Side-chain replacements in a nanobody against stage V sporulation protein G

Target, stage V sporulation protein G from Bacillota: MQISEVRLKKRDGDDKFLASGSITFEGMFVVSGIKVMRAKSGDLFVAYPSWKNSDGEYKDVCFPMTKALREDINMQVLSKYEEL

Starting nanobody: QVQLVESGGGLVQAGGSLRLSCAASGLTDDIERFAWFRRAPGKEREFVAAIDWDTGSTYYADSVKGRFTISRDHAKNTVSLQMNSLRPEDTAVYYCAAGLFPYPDEPYRNYNMHYWGQGTRVTVSA

This is the structural model for those sequences.
Amino acid sequence: MQISEVRLKKRDGDDKFLASGSITFEGMFVVSGIKVMRAKSGDLFVAYPSWKNSDGEYKDVCFPMTKALREDINMQVLSKYEEL
Amino acid sequence: QVQLVESGGGLVQAGGSLRLSCAASGLTDDIERFAWFRRAPGKEREFVAAIDWDTGSTYYADSVKGRFTISRDHAKNTVSLQMNSLRPEDTAVYYCAAGLFPYPDEPYRNYNMHYWGQGTRVTVSA
């Protein structure tokens, strides 16, 4: 499953939540609500769209089910962020 | 398919101990973290403890630090929760959970679980 586009917009005024945007797969399917976050270590990571269920728990609604896809998403999204 | 089955729940007096066990089957290399959550009667489910499957790094809710210990056994594919100095407020259904890829920071990480067990009931009497 191929990533065909990453779109990001930087956020102002937050040292933890750095950017939001979307990933398009194969020019055919878009996942919106992707976030670029900063961990306490200073490392950047990608957070997936989520919703808060009736128990108050956050559940990812779209996410990679394999390490290979997760690593590809991380690489492409974080590379895009560094270009901003 | 990942399946999680909890055991070890029961009735215990305040100040006592219980050890919960979570048997995992169908694990893949993609499972990176296990956790325990609990739901007390009339309350929302809350995080208790987590452990990273590969590294063994552990995380605890403030309410259980120093009393509860999470551990894992790679050979048996089990995760355990040793609960000491139990209080009536620890009464809850305890759930084992597993996540594909944990987020680095504790508040966000503790809510990103993709597989859940059915729960085991713990009752702590006064």

The site combined aromatic and nonpolar target residues, including Phe45, Tyr48, Phe63 and Met65, with charged ones such as Glu57, Asp60 and Arg70. The nanobody's CDR3 loop covered the aromatic residues, CDR1 lay near target Lys67, and framework arginines paired with target Asp55 and Glu57. Residues are numbered sequentially along each chain, without an antibody numbering scheme.

Every structure, gain, loss and neutral result here was a computational estimate rather than a measurement. Each mutant was compared with its parent, the best design up to that point, and its replacements were kept only where stated.

(1) E32Y, Y111F and Y115W made the nanobody less likely to bind, by the model. The mutant could not be placed reliably on the target. In the parent, Glu32 formed a salt bridge with target Arg70, which a neutral tyrosine could not reproduce. Binder Tyr111 had rested against target Tyr58, while Tyr115 only grazed target Met65.

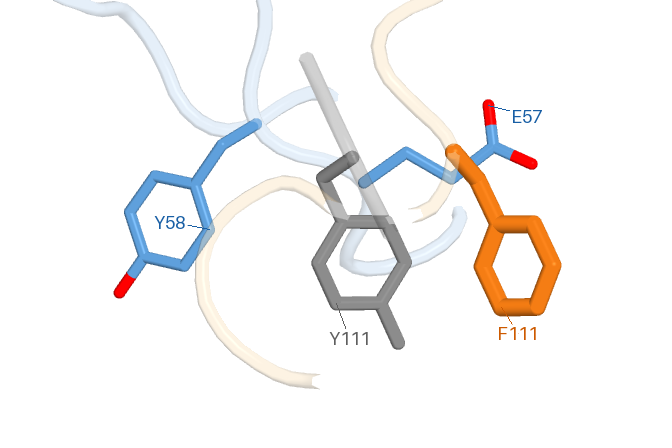
Y111F beside target Glu57 and Tyr58, with the old side chain gray, the new one orange and target residues blue. Dashes in these pictures mark polar contacts in a single prediction; a bond that most other predictions lack is treated as absent in the text.

(2) With Y103R, N112D and Y115W, predicted binding became far less likely, and no dependable structure emerged. The parent's Tyr103, in CDR3, packed against target Phe45, Ala47, Tyr48 and Asp60, hydrogen bonding to Asp60 and the Tyr48 backbone. A flexible, charged arginine probably suited this largely nonpolar niche poorly. The other replaced residues had scarcely engaged the target.

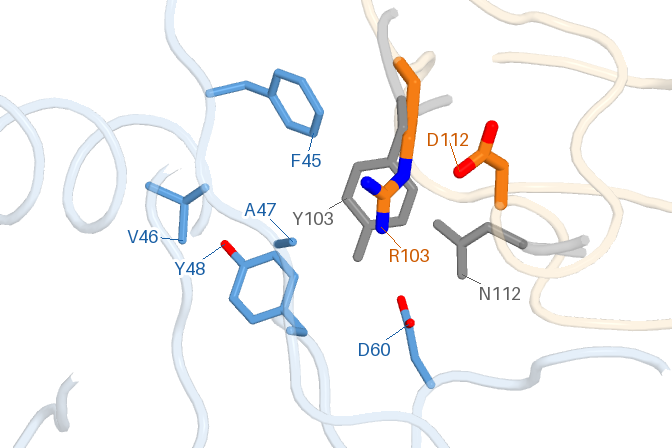
Y103R and N112D with target Phe45, Ala47, Tyr48 and Asp60.

(3) The mutant carrying Y103V and D105T was far less likely to bind, according to the model. Its placement was uncertain, but valine lacked both the reach and the hydroxyl of binder Tyr103. Nearby in CDR3, Asp105 had touched target Ala39 and Lys40 and hydrogen bonded to the latter's backbone, so either replacement could have contributed.

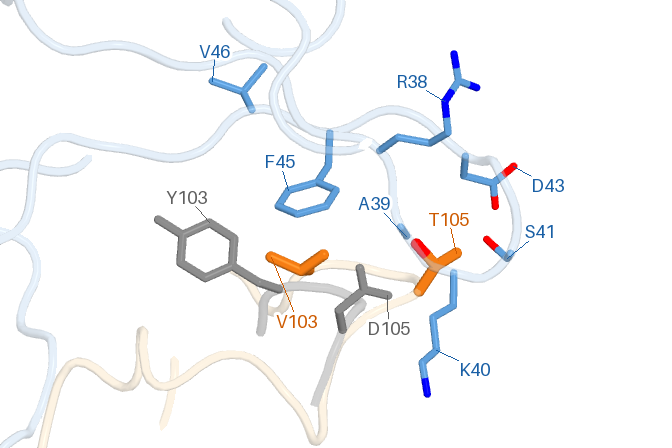
Y103V and D105T with target Ala39, Lys40 and Phe45.

(4) D29E, Y108F and Y115H left the modelled likelihood of binding about the same. In CDR1, Glu29 only brushed target Lys67, where Asp29 had made a backbone hydrogen bond. Binder Phe108 and His115 made no lasting contact, and His114 lost its packing against target Phe63, all at little apparent cost.

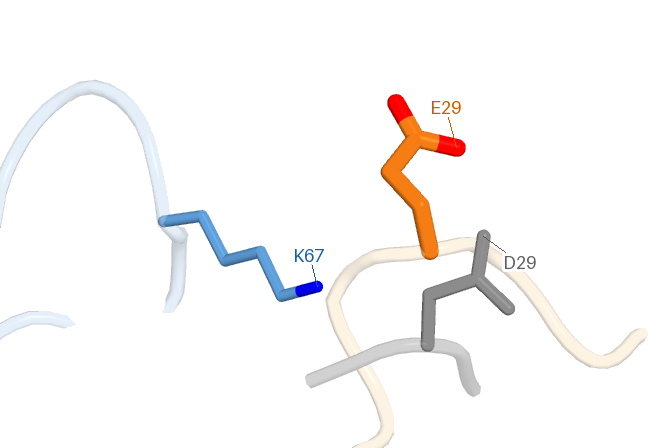
D29E beside target Lys67.

(5) After E32N, P104L and D105E, the model judged binding far less likely. It gave no trustworthy arrangement of the complex. Binder Pro104 had fitted against target Ala39 and Phe45, and its ring may have braced CDR3. The accompanying replacements removed the charge that paired with target Arg70 and lengthened the side chain beside target Lys40.

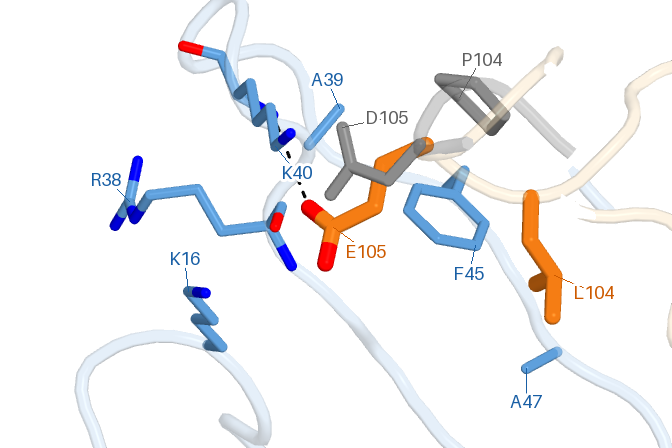
D105E and P104L with target Ala39, Lys40 and Phe45.

(6) Combining F101N, Y103F and Y111W gave a mutant predicted to be far less likely to bind. Its position remained unresolved. The parent's Phe101 had lain against target Tyr48, Phe63, Pro64 and Arg70, a surface that a small, polar asparagine would probably cover poorly. The binder also lost its hydrogen-bonding hydroxyl at 103 and gained bulk at 111.

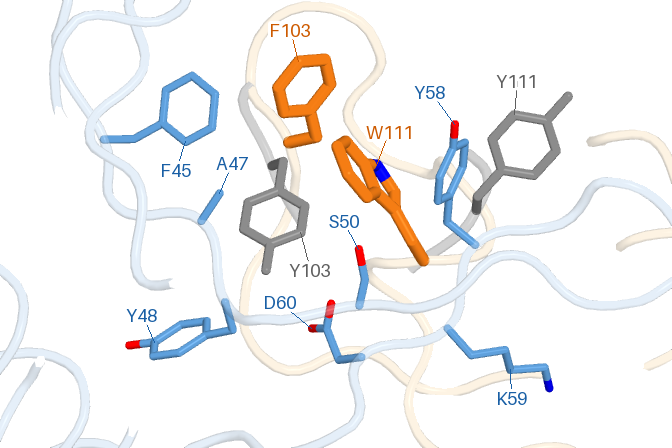
Y103F and Y111W with target Phe45, Tyr48, Tyr58 and Asp60.

(7) F34L, N110S and Y111R made the nanobody more likely to bind, by the model, and this mutant became the parent. Arg111 in CDR3 preserved the packing against target Tyr58 while adding a salt bridge to Asp60 and a hydrogen bond to the Tyr48 backbone. A long cation reaching an acidic partner was a plausible, though unisolated, cause. Binder Ser110 touched the target only lightly, and position 34 had no steady contact before or after.

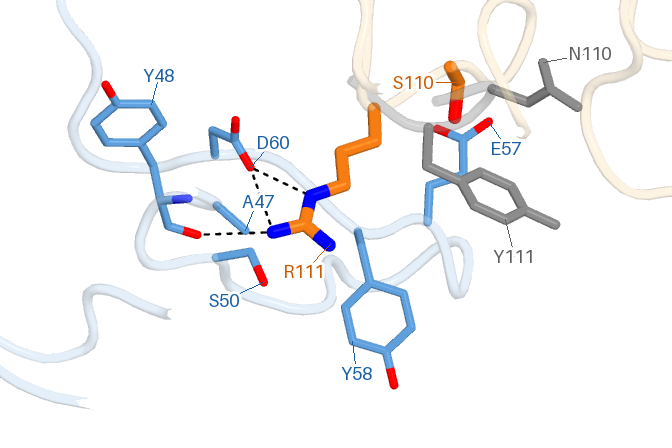
Y111R and N110S with target Tyr48, Glu57, Tyr58 and Asp60.

(8) With F101D and Y115M, the computed likelihood of binding fell sharply. No reliable complex was obtained. Aspartate at binder position 101 might have attracted target Arg70, but presumably could not substitute for a ring lying against target Tyr48 and Phe63.

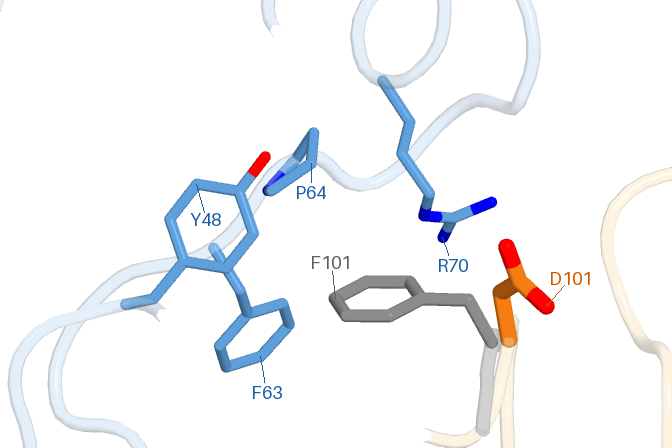
F101D with target Tyr48, Phe63, Pro64 and Arg70.

(9) The D30L, E32L and Y103N mutant was far less likely to bind in the model, which could not settle its orientation. The parent's Asp30 had hydrogen bonded to the backbone of target Lys67, and its Glu32 had paired with target Arg70. Leucine side chains could do neither, and asparagine removed the aromatic surface at binder position 103.

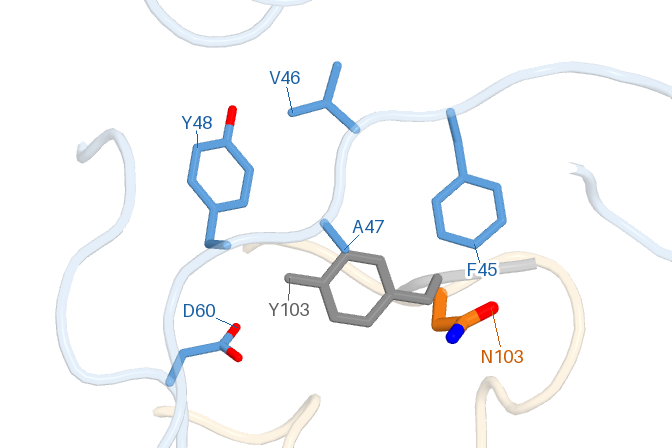
Y103N with target Phe45, Ala47, Tyr48 and Asp60.

(10) Y103M together with H114I made predicted binding far less likely. The geometry was uncertain. Methionine offered nonpolar bulk without the flat ring or hydroxyl of binder Tyr103, suggesting that hydrophobicity alone was insufficient, although replacing His114, which had leaned on target Phe63, may also have mattered.

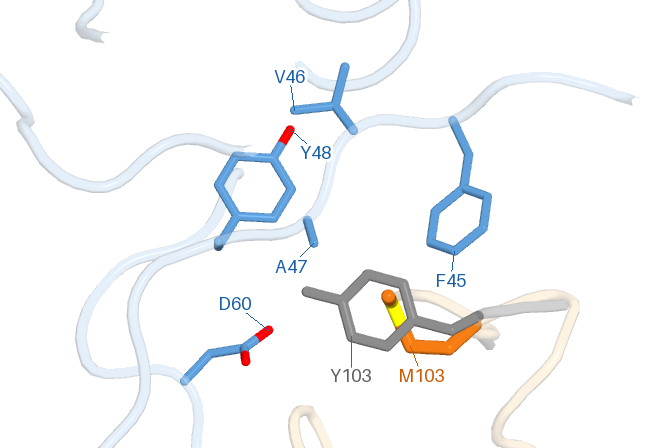
Y103M with target Phe45, Ala47, Tyr48 and Asp60.

(11) For F101Y with S110D, the model found binding less likely. Binder Tyr101 gained a hydrogen bond to target Asp60 and kept the old ring's packing, except against target Pro64. Binder Asp110, however, pressed against target Glu57, which serine had merely skimmed. Repulsion between the carboxylates was a reasonable explanation.

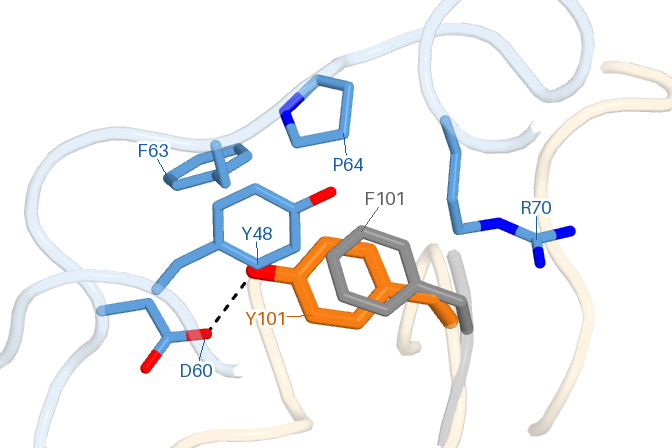
F101Y with target Tyr48, Asp60, Phe63, Pro64 and Arg70.

(12) For F101Y with R109S, binding was computed to be more likely, and both replacements were kept. Binder Tyr101 retained all the phenylalanine's packing and again bonded to target Asp60, while neither residue at 109 made steady contact. The contrast with the preceding mutant pointed to a penalty from S110D, an indirect benefit from R109S, or both.

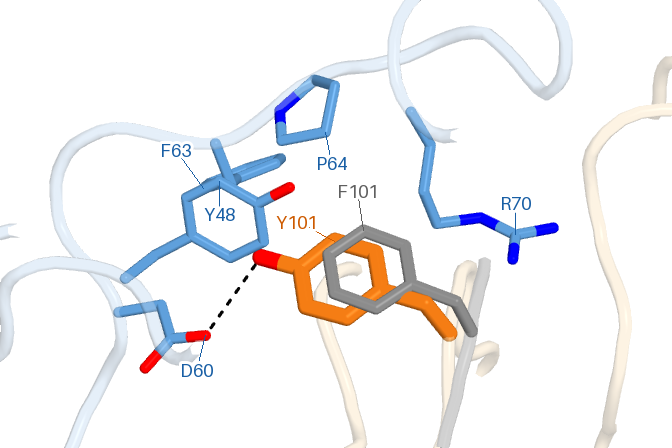
F101Y among target Tyr48, Asp60, Phe63, Pro64 and Arg70.

(13) D30S, L100F and Y103I yielded a mutant less likely to bind, by the model. Binder Ile103 touched only target Phe45 and lacked the tyrosine's hydrogen bonds. Other contacts shifted, perhaps in partial compensation: binder Ser30 bonded to target Met65 and Arg70 instead of Lys67, Phe100 traded target Met65 for Tyr48 and Arg70, and His114 bonded to target Asp60.

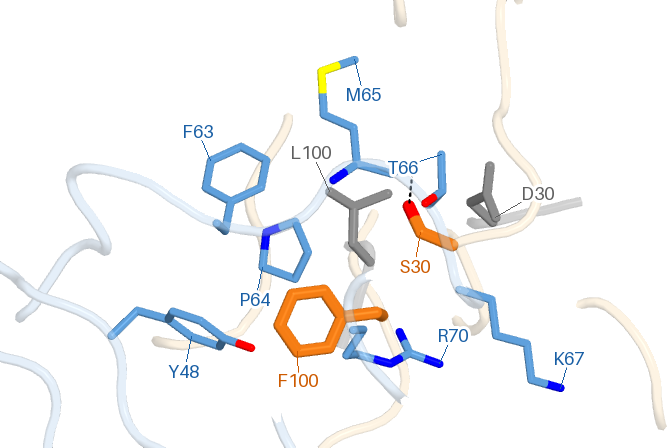
D30S and L100F with target Tyr48, Phe63, Met65, Thr66 and Arg70.

(14) Following Y103T, S110L and H114A, modelled binding was far less likely. Binder Thr103 reached only target Phe45, and Ala114 largely gave up target Phe63, although Leu110 packed against target Glu57 and Lys59. Binder Tyr101 and Arg111 also lost their respective hydrogen bonds to target Asp60 and Tyr48, suggesting that the CDR3 contacts supported one another.

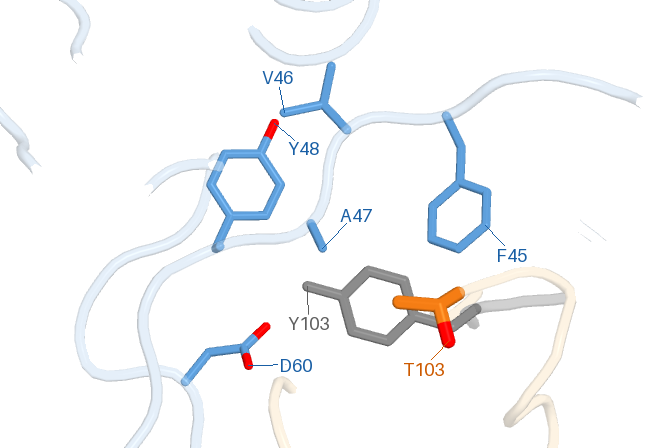
Y103T with target Phe45, Ala47, Tyr48 and Asp60.

(15) Y101F and R111Y, both returns to starting residues, made the nanobody far less likely to bind in the model. Much of the packing survived, but polar contacts did not. Binder position 101 lost its hydrogen bond to target Asp60, while 111 lost its salt bridge there and its hydrogen bonds to target Tyr48 and Ser50. Packing alone apparently could not replace this network.

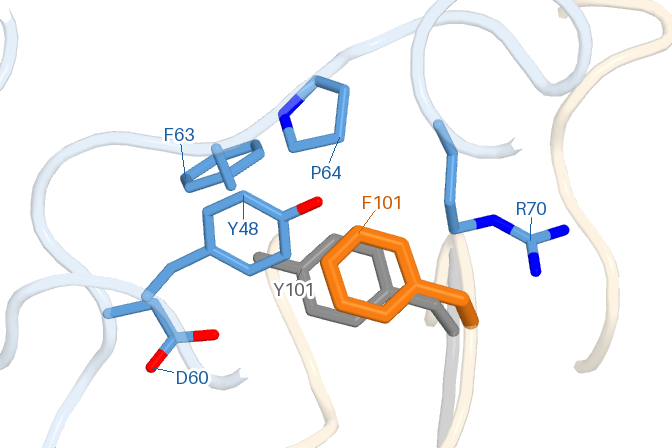
Y101F with target Tyr48, Asp60, Phe63, Pro64 and Arg70.

(16) The E106D and S110T mutant was predicted to be about as likely to bind as its parent. Binder position 106 still lacked a regular partner, and Thr110 packed against target Glu57. Its tolerance fitted the idea that charge, more than proximity, had disfavored aspartate at 110.

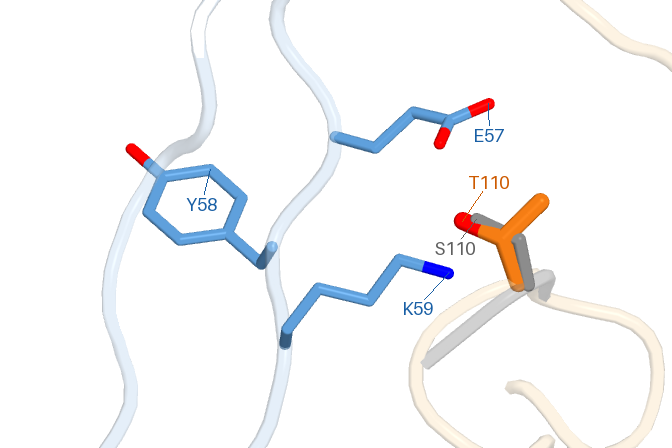
S110T beside target Glu57, Tyr58 and Lys59.

(17) With D29F, P102S and M113F, the model judged binding far more likely, and the mutant became the parent. Binder Phe29 packed against target Met65, a natural partner for an aromatic ring, in place of the backbone hydrogen bond to target Lys67. In CDR3, Ser102 made no steady contact and Phe113 only grazed target Lys59. These modest changes did not explain so large a gain.

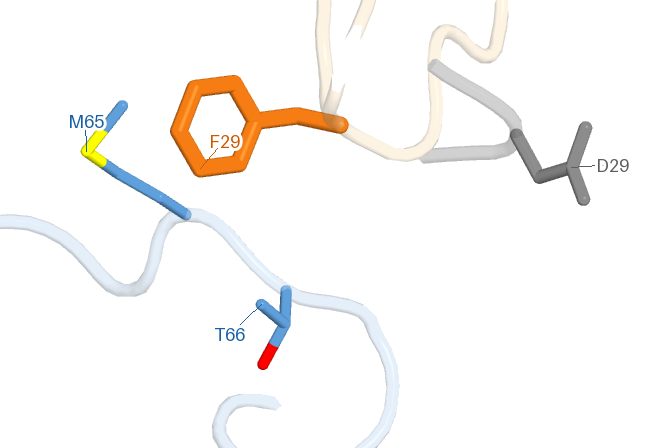
D29F with target Met65 and Thr66, the earlier binder laid onto the mutant's pose.

(18) P104V, R111A and F113Y greatly reduced the computed likelihood of binding. The mutant had no well-defined placement. Alanine could not reproduce the salt bridge from binder Arg111 to target Asp60, and valine replaced the proline fitted against target Ala39 and Phe45. Either loss could have been responsible.

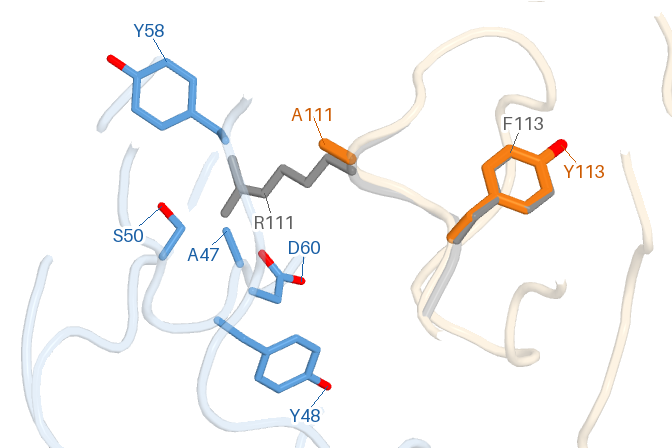
R111A and F113Y with target Tyr48, Tyr58 and Asp60, the mutant laid onto the earlier design's pose.

(19) After F29S and Y101F, binding was about as likely as before, by the model. Binder Ser29 exchanged packing on target Met65 for a backbone hydrogen bond to Lys67. Binder Phe101 lost the bond to target Asp60 but regained contact with Pro64. Neither the ring at 29 nor the hydroxyl at 101 therefore seemed essential, which pointed to R111Y as the likelier cause of the loss in mutant 15.

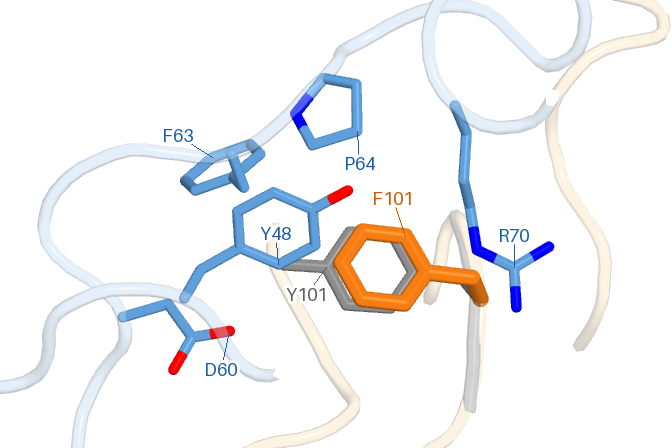
Y101F among target Tyr48, Asp60, Phe63, Pro64 and Arg70.

The best design was mutant 17, which the model found far more likely to bind than the starting nanobody, with a confidently predicted interface. It carried D29F, F34L, F101Y, P102S, R109S, N110S, Y111R and M113F.

Final nanobody: QVQLVESGGGLVQAGGSLRLSCAASGLTFDIERLAWFRRAPGKEREFVAAIDWDTGSTYYADSVKGRFTISRDHAKNTVSLQMNSLRPEDTAVYYCAAGLYSYPDEPYSSRNFHYWGQGTRVTVSA

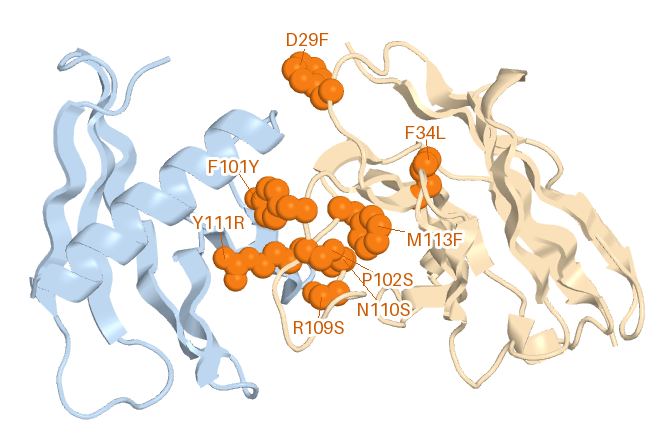
The whole final complex, with the target pale blue, the binder pale orange and side chains that differ from the start as orange spheres.

The predictions favored a CDR3 that combined aromatic packing with polar bonds to target Asp60 and the Tyr48 backbone, though no replacement was tested alone. Binder position 103 called for tyrosine, since every mutant that replaced it fared worse. Position 111 favored arginine, which reached target Asp60 while lying against Tyr58. Position 101 suited an aromatic ring, either phenylalanine or tyrosine, and 110 accepted a small neutral residue. The binder's Asp30, Leu100, Pro104, Asp105 and His114 supplied surrounding contacts, as did the untested framework salt bridges from Arg39 and Arg45. D29F, P102S and M113F were favored as a group, although serine also appeared acceptable at 29. The predictions argued against removing the ring at 101 or the tyrosine at 103, disturbing Pro104 and Asp105, giving up the positive charge at 111, or placing an acid at 110 beside target Glu57.